# Mutating a minibinder against a winged helix-turn-helix regulator

The target was a winged helix-turn-helix transcriptional regulator from Actinomycetes, or possibly one domain of it. Its binding site was mostly helical, with a leucine-rich surface bordered by charged and polar side chains.

Target sequence: MPGSGRRSLLRELSRGELTFGGLKAALPELSDKVLAERLAALVDRGIADRIAHRGYPNRVTYSLTEAGNTLRPLLIELYRTGTRLQELQRGL

Starting minibinder, 89 residues: MKLTKKEKKIIKIIAKRVSKALLKVPGLKISEEEKKILKKIASEEISDEEIEEQLKFMALFKTVLIEVREAGNIKSPAIKLFIKAVLER

Predicted starting complex, target first:
């Protein structure tokens, strides 16, 4: 179903821990600036974790928090709510 | 954005469900001001005019709904309307 080049950060991070470069590769339509801004917003809200791995070289990865994993069902419920309202409008 | 009476009713229903769900997400960082607003929306203690204003200014809604929009599979006009009301105002 390749109908869109768009993908959400929540969806990509649900598949596992990713670097910025990994996220960039998964979301190629986003500029670096936009990806960084969206990722920072998720981290600031506690939806994603930014994890610094000490080593040579140092590496930063991102993963979903408990909040992030809880939000995915919310997005599904939001979709179902919209569908139900549309059906009620047609029945009226 | 000009919204009909019916569209405002749909937005309020969606906003109520989203607000109730967000208040229950463990570890989600919500300011005290945002919590008060979410509680007002969830308990239907908010007018149609007031909710439209709050959707325009609440960054938490924007952060969450950007992810919904970017999923790319939204066919529901009601969800598209809600997303537009939050992200384009």
């Amino acid at each position: 179903m390749p109908g869109s080049g768009r993908r959400s950060l929540l969806r990509e991070l649900s598949r596992g821990e990713l670097t910025f470069g990994g996220l960039k590769a998964a979301l190629p339509e986003l500029s670096d600036k936009v990806l960084a801004e969206r990722l920072a917003a998720l981290v600031d809200r506690g939806i994603a974790d930014r994890i610094a791995h000490r080593g040579y070289p140092n590496r930063v990865t991102y993963s979903l928090t408990e909040a992030g994993n809880t939000l995915r069902p919310l997005l599904i419920e939001l979709y179902r709510t919209g569908t139900r309202l549309q059906e009620l409008q047609r029945g009226l | 954005m000009k919204l009909t009476k019916k569209e405002k009713k749909i937005i309020k229903i969606i906003a109520k469900r989203v607000s109730k769900a967000l208040l229950k997400v463990p570890g989600l960082k919500i300011s005290e001001e945002e919590k008060k607003i979410l509680k007002k929306i969830a308990s239907e203690e908010i007018s149609d005019e007031e909710i439209e204003e709050q959707l325009k200014f609440m960054a938490l809604f924007k952060t969450v709904l950007i992810e919904v929009r970017e999923a790319g599979n939204i066919k529901s006009p009601a969800i598209k309307l809600f997303i537009k009301a939050v992200l384009e105002r």

The binder's first helix lay along target Leu74, Glu77, Leu78 and Leu85, while its third helix met target Leu9, Leu10, Arg38 and Arg45. Every complex described here was modeled, and every outcome was a prediction drawn from those models, not a measurement. Each round mutated the working design, meaning the best binder so far, and was judged against it.

## Round 1: glutamate 34 to glutamine, alanine 71 to asparagine, asparagine 73 to leucine

These mutations were predicted to be very damaging and were dropped. Binder Glu34 had formed a salt bridge with target Arg45, binder Ala71 had grazed target Ser8 and Arg11, and binder Asn73 had no stable contact. Neutral glutamine cannot keep a salt bridge, which may have mattered, but the variant could not be placed reliably on the target.

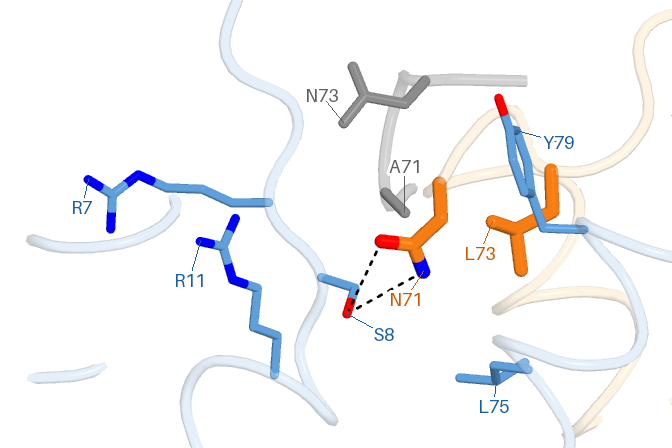
Binder alanine 71 to asparagine and asparagine 73 to leucine near target Ser8, Arg11 and Tyr79, with old side chains gray, new ones orange and target residues blue. Dashes in these pictures mark polar contacts in a single prediction; the discussion ignores those that don't recur across predictions.

## Round 2: leucine 22 to tyrosine, isoleucine 30 to asparagine, glutamate 34 to aspartate

A large predicted loss ruled out this set. Binder Leu22 had lightly touched target Leu71 and Leu74, and binder Ile30 had brushed target Arg45. Aspartate kept the charge at binder position 34 but may have been too short to reach that arginine. Without a dependable model of the new complex, the cause stayed open.

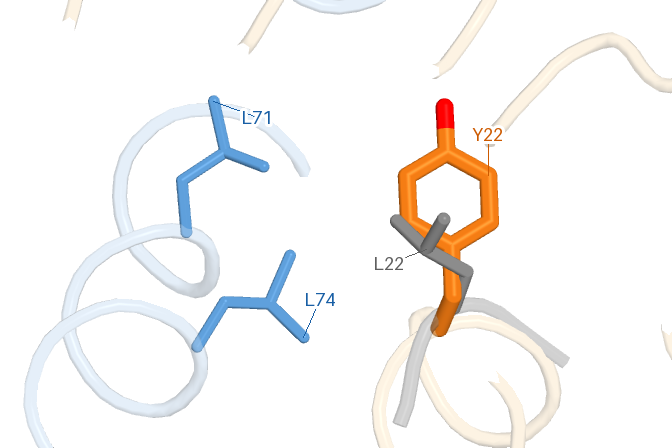
Binder leucine 22 to tyrosine beside target Leu71 and Leu74.

## Round 3: arginine 17 to tyrosine, valine 64 to isoleucine, glutamate 70 to aspartate

The combination was predicted to be tolerated, with no gain, and was not kept. Binder Tyr17 still rested on target Thr81 but gave up the salt bridge to target Glu77. The larger binder Ile64 reached target Leu71. Binder Asp70 gained a salt bridge with target Arg38 as binder Glu67 lost its own, so these trades may have canceled out.

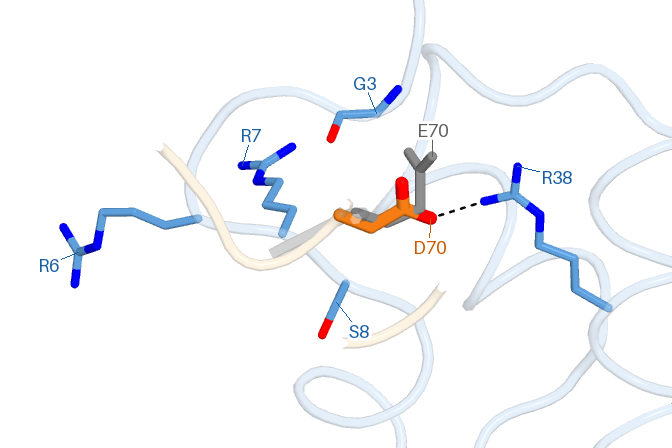
Binder glutamate 70 to aspartate near target Arg7, Ser8 and Arg38.

## Round 4: leucine 28 to tyrosine

This single mutation was expected to hurt badly, and the starting design stayed in place. Binder Leu28, in the loop after the first helix, had nestled against target Ile47. With tyrosine, no trustworthy binding arrangement emerged, suggesting that a bulky ring with a polar tip fitted this aliphatic contact poorly.

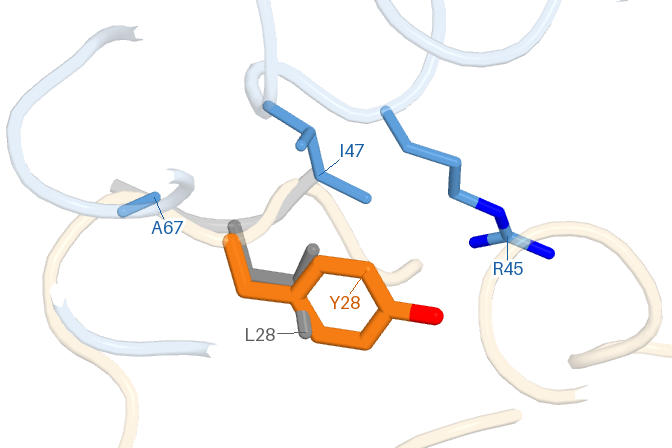
Binder leucine 28 to tyrosine with target Arg45, Ile47 and Ala67.

## Round 5: leucine 60 to lysine

The variant was predicted to bind better and became the working design. In the binder's third helix, Leu60 had leaned on target Arg45, whereas Lys60 hydrogen-bonded to it through the binder backbone. The binder also shifted: its Lys6 gained hydrogen bonds to the backbone of target Leu88 and Arg90, while its Val18 and Val25 lost packing. Since the new bond at position 60 did not use the lysine side chain, the benefit may have come from repositioning.

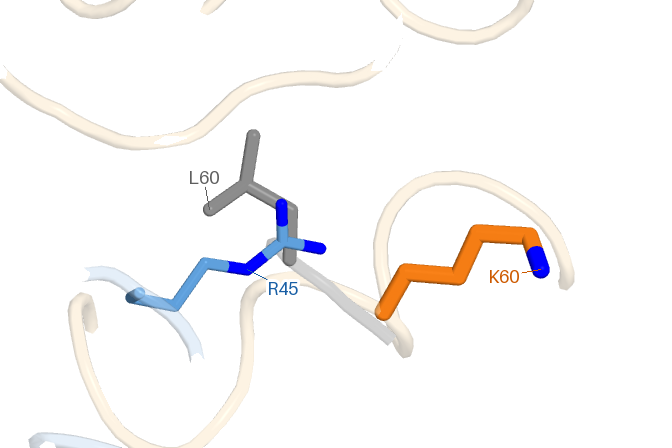
Binder leucine 60 to lysine beside target Arg45.

## Round 6: glycine 72 to valine

Valine was predicted to be damaging, so glycine stayed. At the end of the third helix, the backbone of binder Gly72 had hydrogen-bonded to target Tyr79. Valine made no lasting contact, and nearby binder Ile74 came away from target Leu75. A branched side chain may have disfavored a backbone shape that glycine adopts easily.

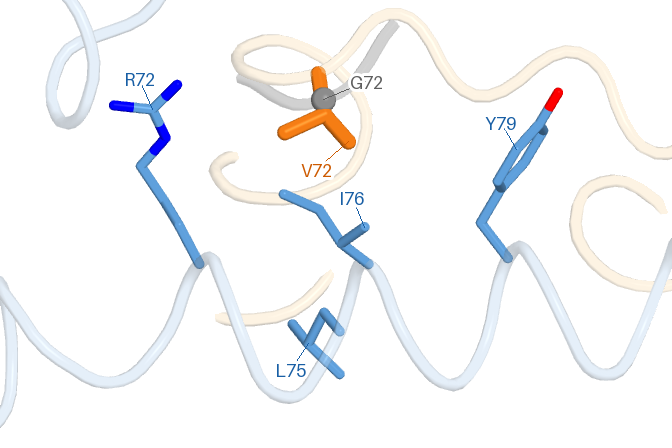
Binder glycine 72 to valine near target Leu75 and Tyr79.

## Round 7: isoleucine 10 to leucine, glutamate 34 to glycine, alanine 78 to asparagine

This variant was predicted to bind far worse and was discarded. Glycine removed the salt bridge to target Arg45 and may have loosened the binder's second helix. Binder position 10 moved from target Leu88 and Leu92 to Leu85, and binder Lys6 lost its hydrogen bonds. Binder Asn78, like the alanine before it, touched target Leu85 and hydrogen-bonded to Gln89, making it a less obvious suspect.

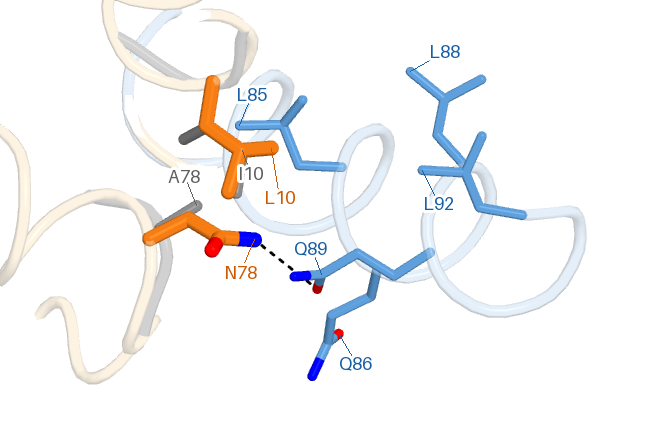
Binder alanine 78 to asparagine and isoleucine 10 to leucine near target Leu85, Leu88, Gln89 and Leu92.

## Round 8: isoleucine 14 to histidine, glutamate 34 to tyrosine, glutamate 67 to phenylalanine

Together these brought a large predicted loss and were rejected. Binder Ile14 had covered target Thr81 and Leu85. Binder Glu67 had paired with target Arg38 and hydrogen-bonded to the backbone of target Leu9 and Leu10, roles a phenylalanine side chain cannot fill. The charge facing target Arg45 also disappeared. Any of these could have mattered, but the new complex was too uncertain to interpret.

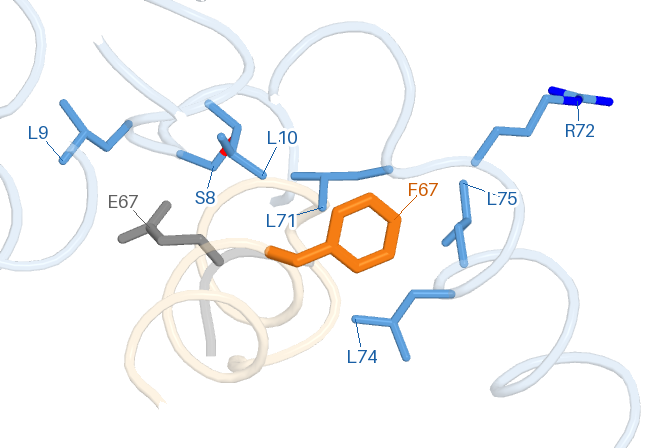
Binder glutamate 67 to phenylalanine, overlaid on the earlier design's pose, near target Ser8, Leu9 and Leu10.

## Round 9: arginine 17 to valine, alanine 21 to leucine, leucine 22 to alanine

These first-helix mutations were expected to hurt severely and were not adopted. Binder Val17 kept contact with target Thr81 but lost the salt bridge to Glu77. Binder Leu21 reached only the target residues alanine already had, Leu74 and Glu77, and binder Lys6 lost its hydrogen bonds. Round 3 had tolerated losing the same salt bridge, so that alone seemed insufficient. Shrinking binder Leu22 may also have weakened the binder's own packing.

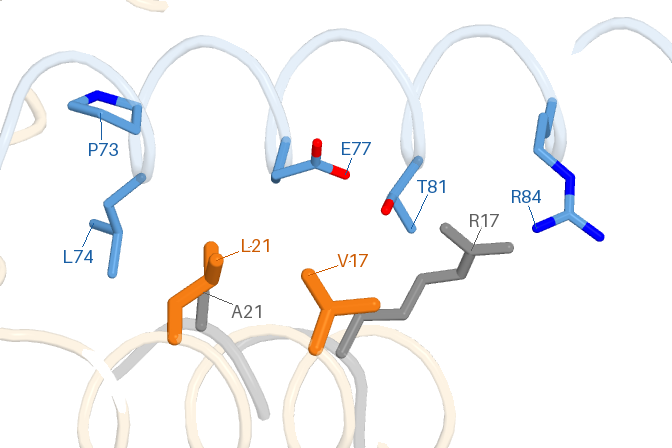
Binder arginine 17 to valine and alanine 21 to leucine facing target Leu74, Glu77 and Thr81.

## Round 10: glutamate 7 to aspartate, glutamate 70 to lysine, isoleucine 79 to asparagine

The result was a predicted loss, leaving the working design unchanged. Binder Lys70 brought a positive charge close to target Arg38, and binder Asn79 gave up isoleucine's packing against target Leu78 and Thr81. Repulsion and lost hydrophobic contact were both plausible causes. Binder position 7 had hardly met the target.

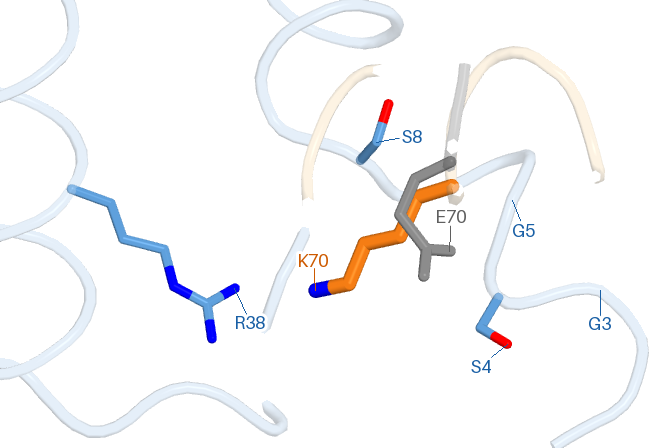
Binder glutamate 70 to lysine near target Ser8 and Arg38.

## Round 11: lysine 9 to glutamate, valine 64 to isoleucine, alanine 71 to leucine

This set was predicted to be advantageous, and all three mutations were carried forward. Binder Leu71 kept alanine's contact with target Leu10 and extended to Arg11. Binder Glu9 still lay against target Leu88, and binder Ile64 against target Arg45, while binder Val18 picked up target Leu74. Fuller hydrophobic packing was a reasonable explanation, although no mutation could be credited alone.

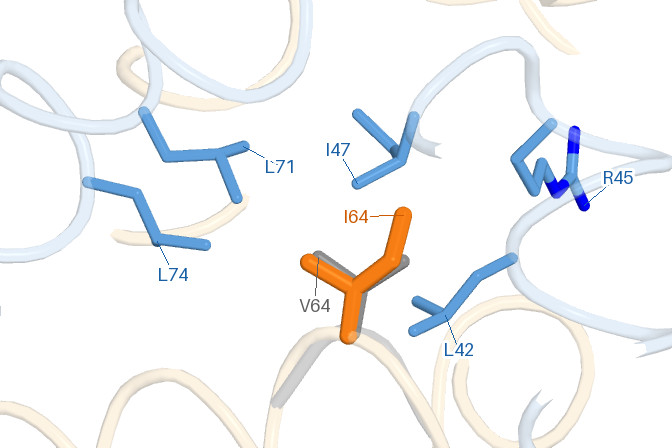
Binder valine 64 to isoleucine among target Leu42, Arg45, Ile47 and Leu71.

## Round 12: alanine 21 to glutamate, arginine 69 to valine, alanine 78 to proline

These mutations were expected to help and joined the working design. Binder Pro78 traded a backbone hydrogen bond to target Gln89 for contact with Gln86, keeping Leu85. It sat near the start of the fourth helix, where proline is often well accommodated. Binder Val69, like the arginine, only skimmed target Leu78, and binder Glu21 approached the like charge of target Glu77, so neither contact explained the gain. New packing elsewhere may have contributed: binder Val18, Val25 and Ile64 met target Leu78, Ala67 and Leu71, respectively.

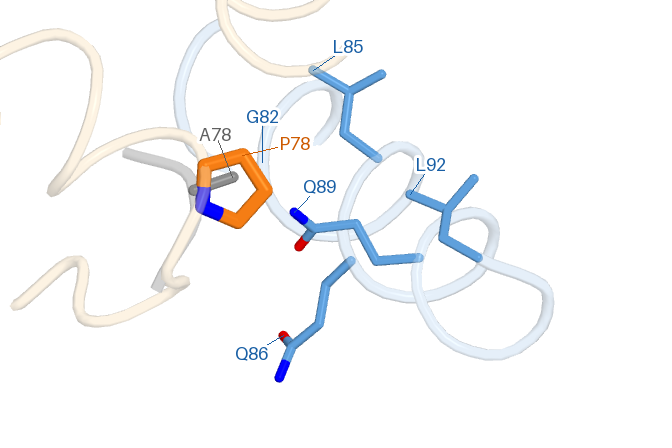
Binder alanine 78 to proline beside target Leu85, Gln86 and Gln89.

## Round 13: glutamate 21 to tyrosine, glutamate 67 to tyrosine, isoleucine 79 to phenylalanine

The aromatic trio was predicted to be highly damaging and was set aside. Binder Tyr67 reached toward target Ile47, Gly68 and Leu71, abandoning glutamate's hydrogen bonds to target Ser8 and Leu9 and its salt bridge with Arg38. Binder Tyr21 gained a hydrogen bond to the backbone of target Thr70, and binder Phe79 kept target Leu78 but lost Gly82. The new contacts apparently could not replace the lost polar network.

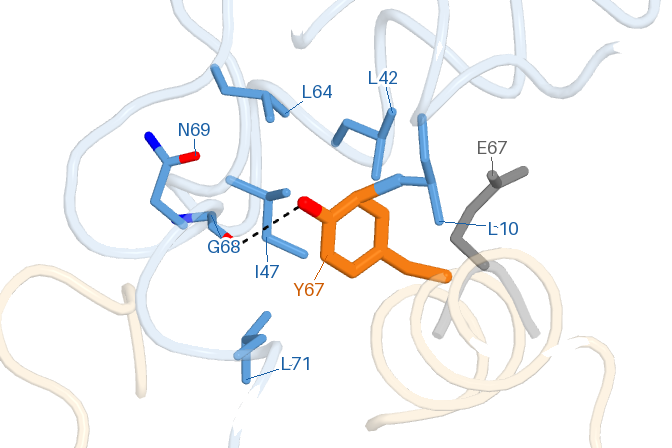
Binder glutamate 67 to tyrosine among target Leu10, Ile47, Leu64, Gly68 and Leu71.

## Round 14: lysine 6 to glutamate

The charge reversal left predicted binding about the same and was not retained. Binder Lys6 had lost its hold on target Leu88 in round 12 and only grazed target Leu92. Glutamate similarly brushed target Gln89. Charge probably mattered little at such a peripheral position.

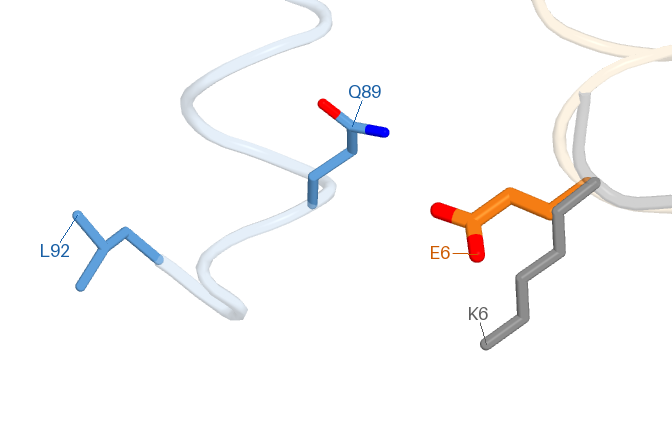
Binder lysine 6 to glutamate near target Gln89 and Leu92.

## Round 15: serine 76 to leucine

Leucine was predicted to be tolerated but offered no advantage, so serine remained. This binder loop position kept its contact with target Gly82 and added Tyr79, which also gained hydrogen bonds from the binder backbone. However, binder Val18 left target Leu78 and binder Pro77 left target Gln86, possibly offsetting the additions.

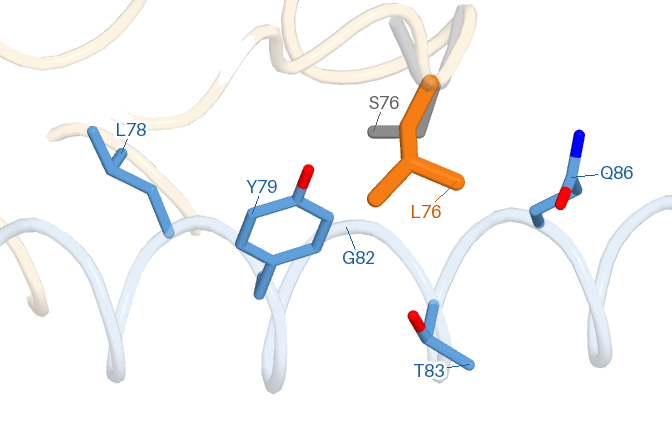
Binder serine 76 to leucine beside target Tyr79 and Gly82.

## Round 16: isoleucine 13 to valine

This mutation was expected neither to help nor to hurt, and isoleucine was kept. Both side chains reached target Leu85 from the binder's first helix, suggesting that isoleucine's extra carbon was dispensable.

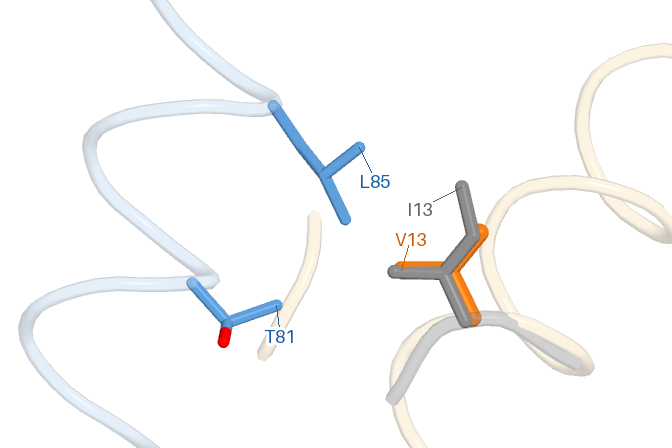
Binder isoleucine 13 to valine near target Thr81 and Leu85.

## Round 17: arginine 17 to threonine, phenylalanine 61 to asparagine, leucine 71 to lysine

The variant was predicted to bind worse and was not carried forward. Binder Thr17 lost the salt bridge to target Glu77, and binder Asn61 replaced packing against target Arg45 with a hydrogen bond. Binder Lys71 kept target Leu75 but lost leucine's contacts with target Ser8, Leu10 and Arg11. Binder Val18 also left target Leu74 and Leu78, so thinner hydrophobic packing may have contributed.

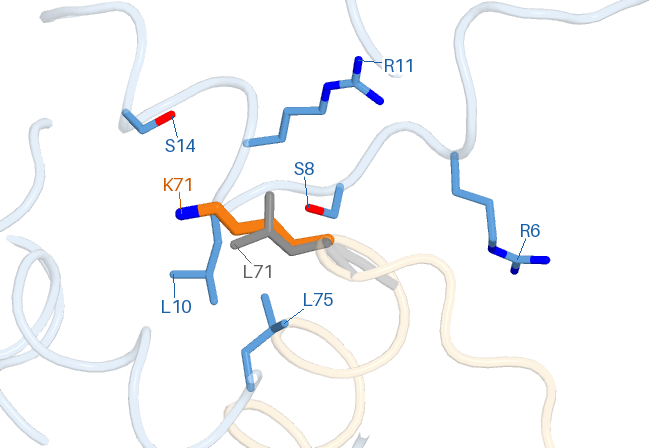
Binder leucine 71 to lysine among target Ser8, Leu10, Arg11 and Leu75.

## The final design

The working design from round 12 was the best overall and was predicted to bind far better than the start. It carried lysine 9 to glutamate, alanine 21 to glutamate, leucine 60 to lysine, valine 64 to isoleucine, arginine 69 to valine, alanine 71 to leucine and alanine 78 to proline.

Final sequence: MKLTKKEKEIIKIIAKRVSKELLKVPGLKISEEEKKILKKIASEEISDEEIEEQLKFMAKFKTILIEVVELGNIKSPPIKLFIKAVLER

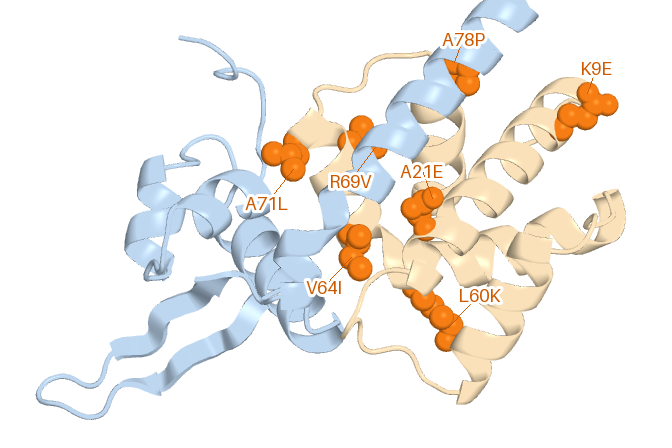
The whole final complex, with the target pale blue, the binder pale orange and side chains that differ from the start as orange spheres.

## What this target wants from a binder

The predictions favored acidic side chains facing the target's arginines: binder Glu34 against target Arg45, and binder Glu67 against target Arg38, Ser8 and Leu9. Every variant replacing either glutamate suffered a large predicted loss, though always alongside other mutations. At binder position 70, also near target Arg38, aspartate appeared in a tolerated set and lysine in a damaging one.

Aliphatic side chains carried much of the remaining modeled interface, with binder Leu28 and Ile64 on target Ile47, binder Leu71 on target Leu10 and Leu75, and binder Val18 and Ile79 on target Leu78. The predictions also favored binder Lys60 and Gly72, each tested alone, and Pro78 as part of a group. Binder positions 6, 13 and 76 each accepted the one alternative tried.

The clearest things to avoid in the binder were tyrosine at 28 and valine at 72. With less certainty, the predictions also argued against replacing Glu34, aromatic rings at 67, positive charge at 70, and polar side chains at 71 or 79.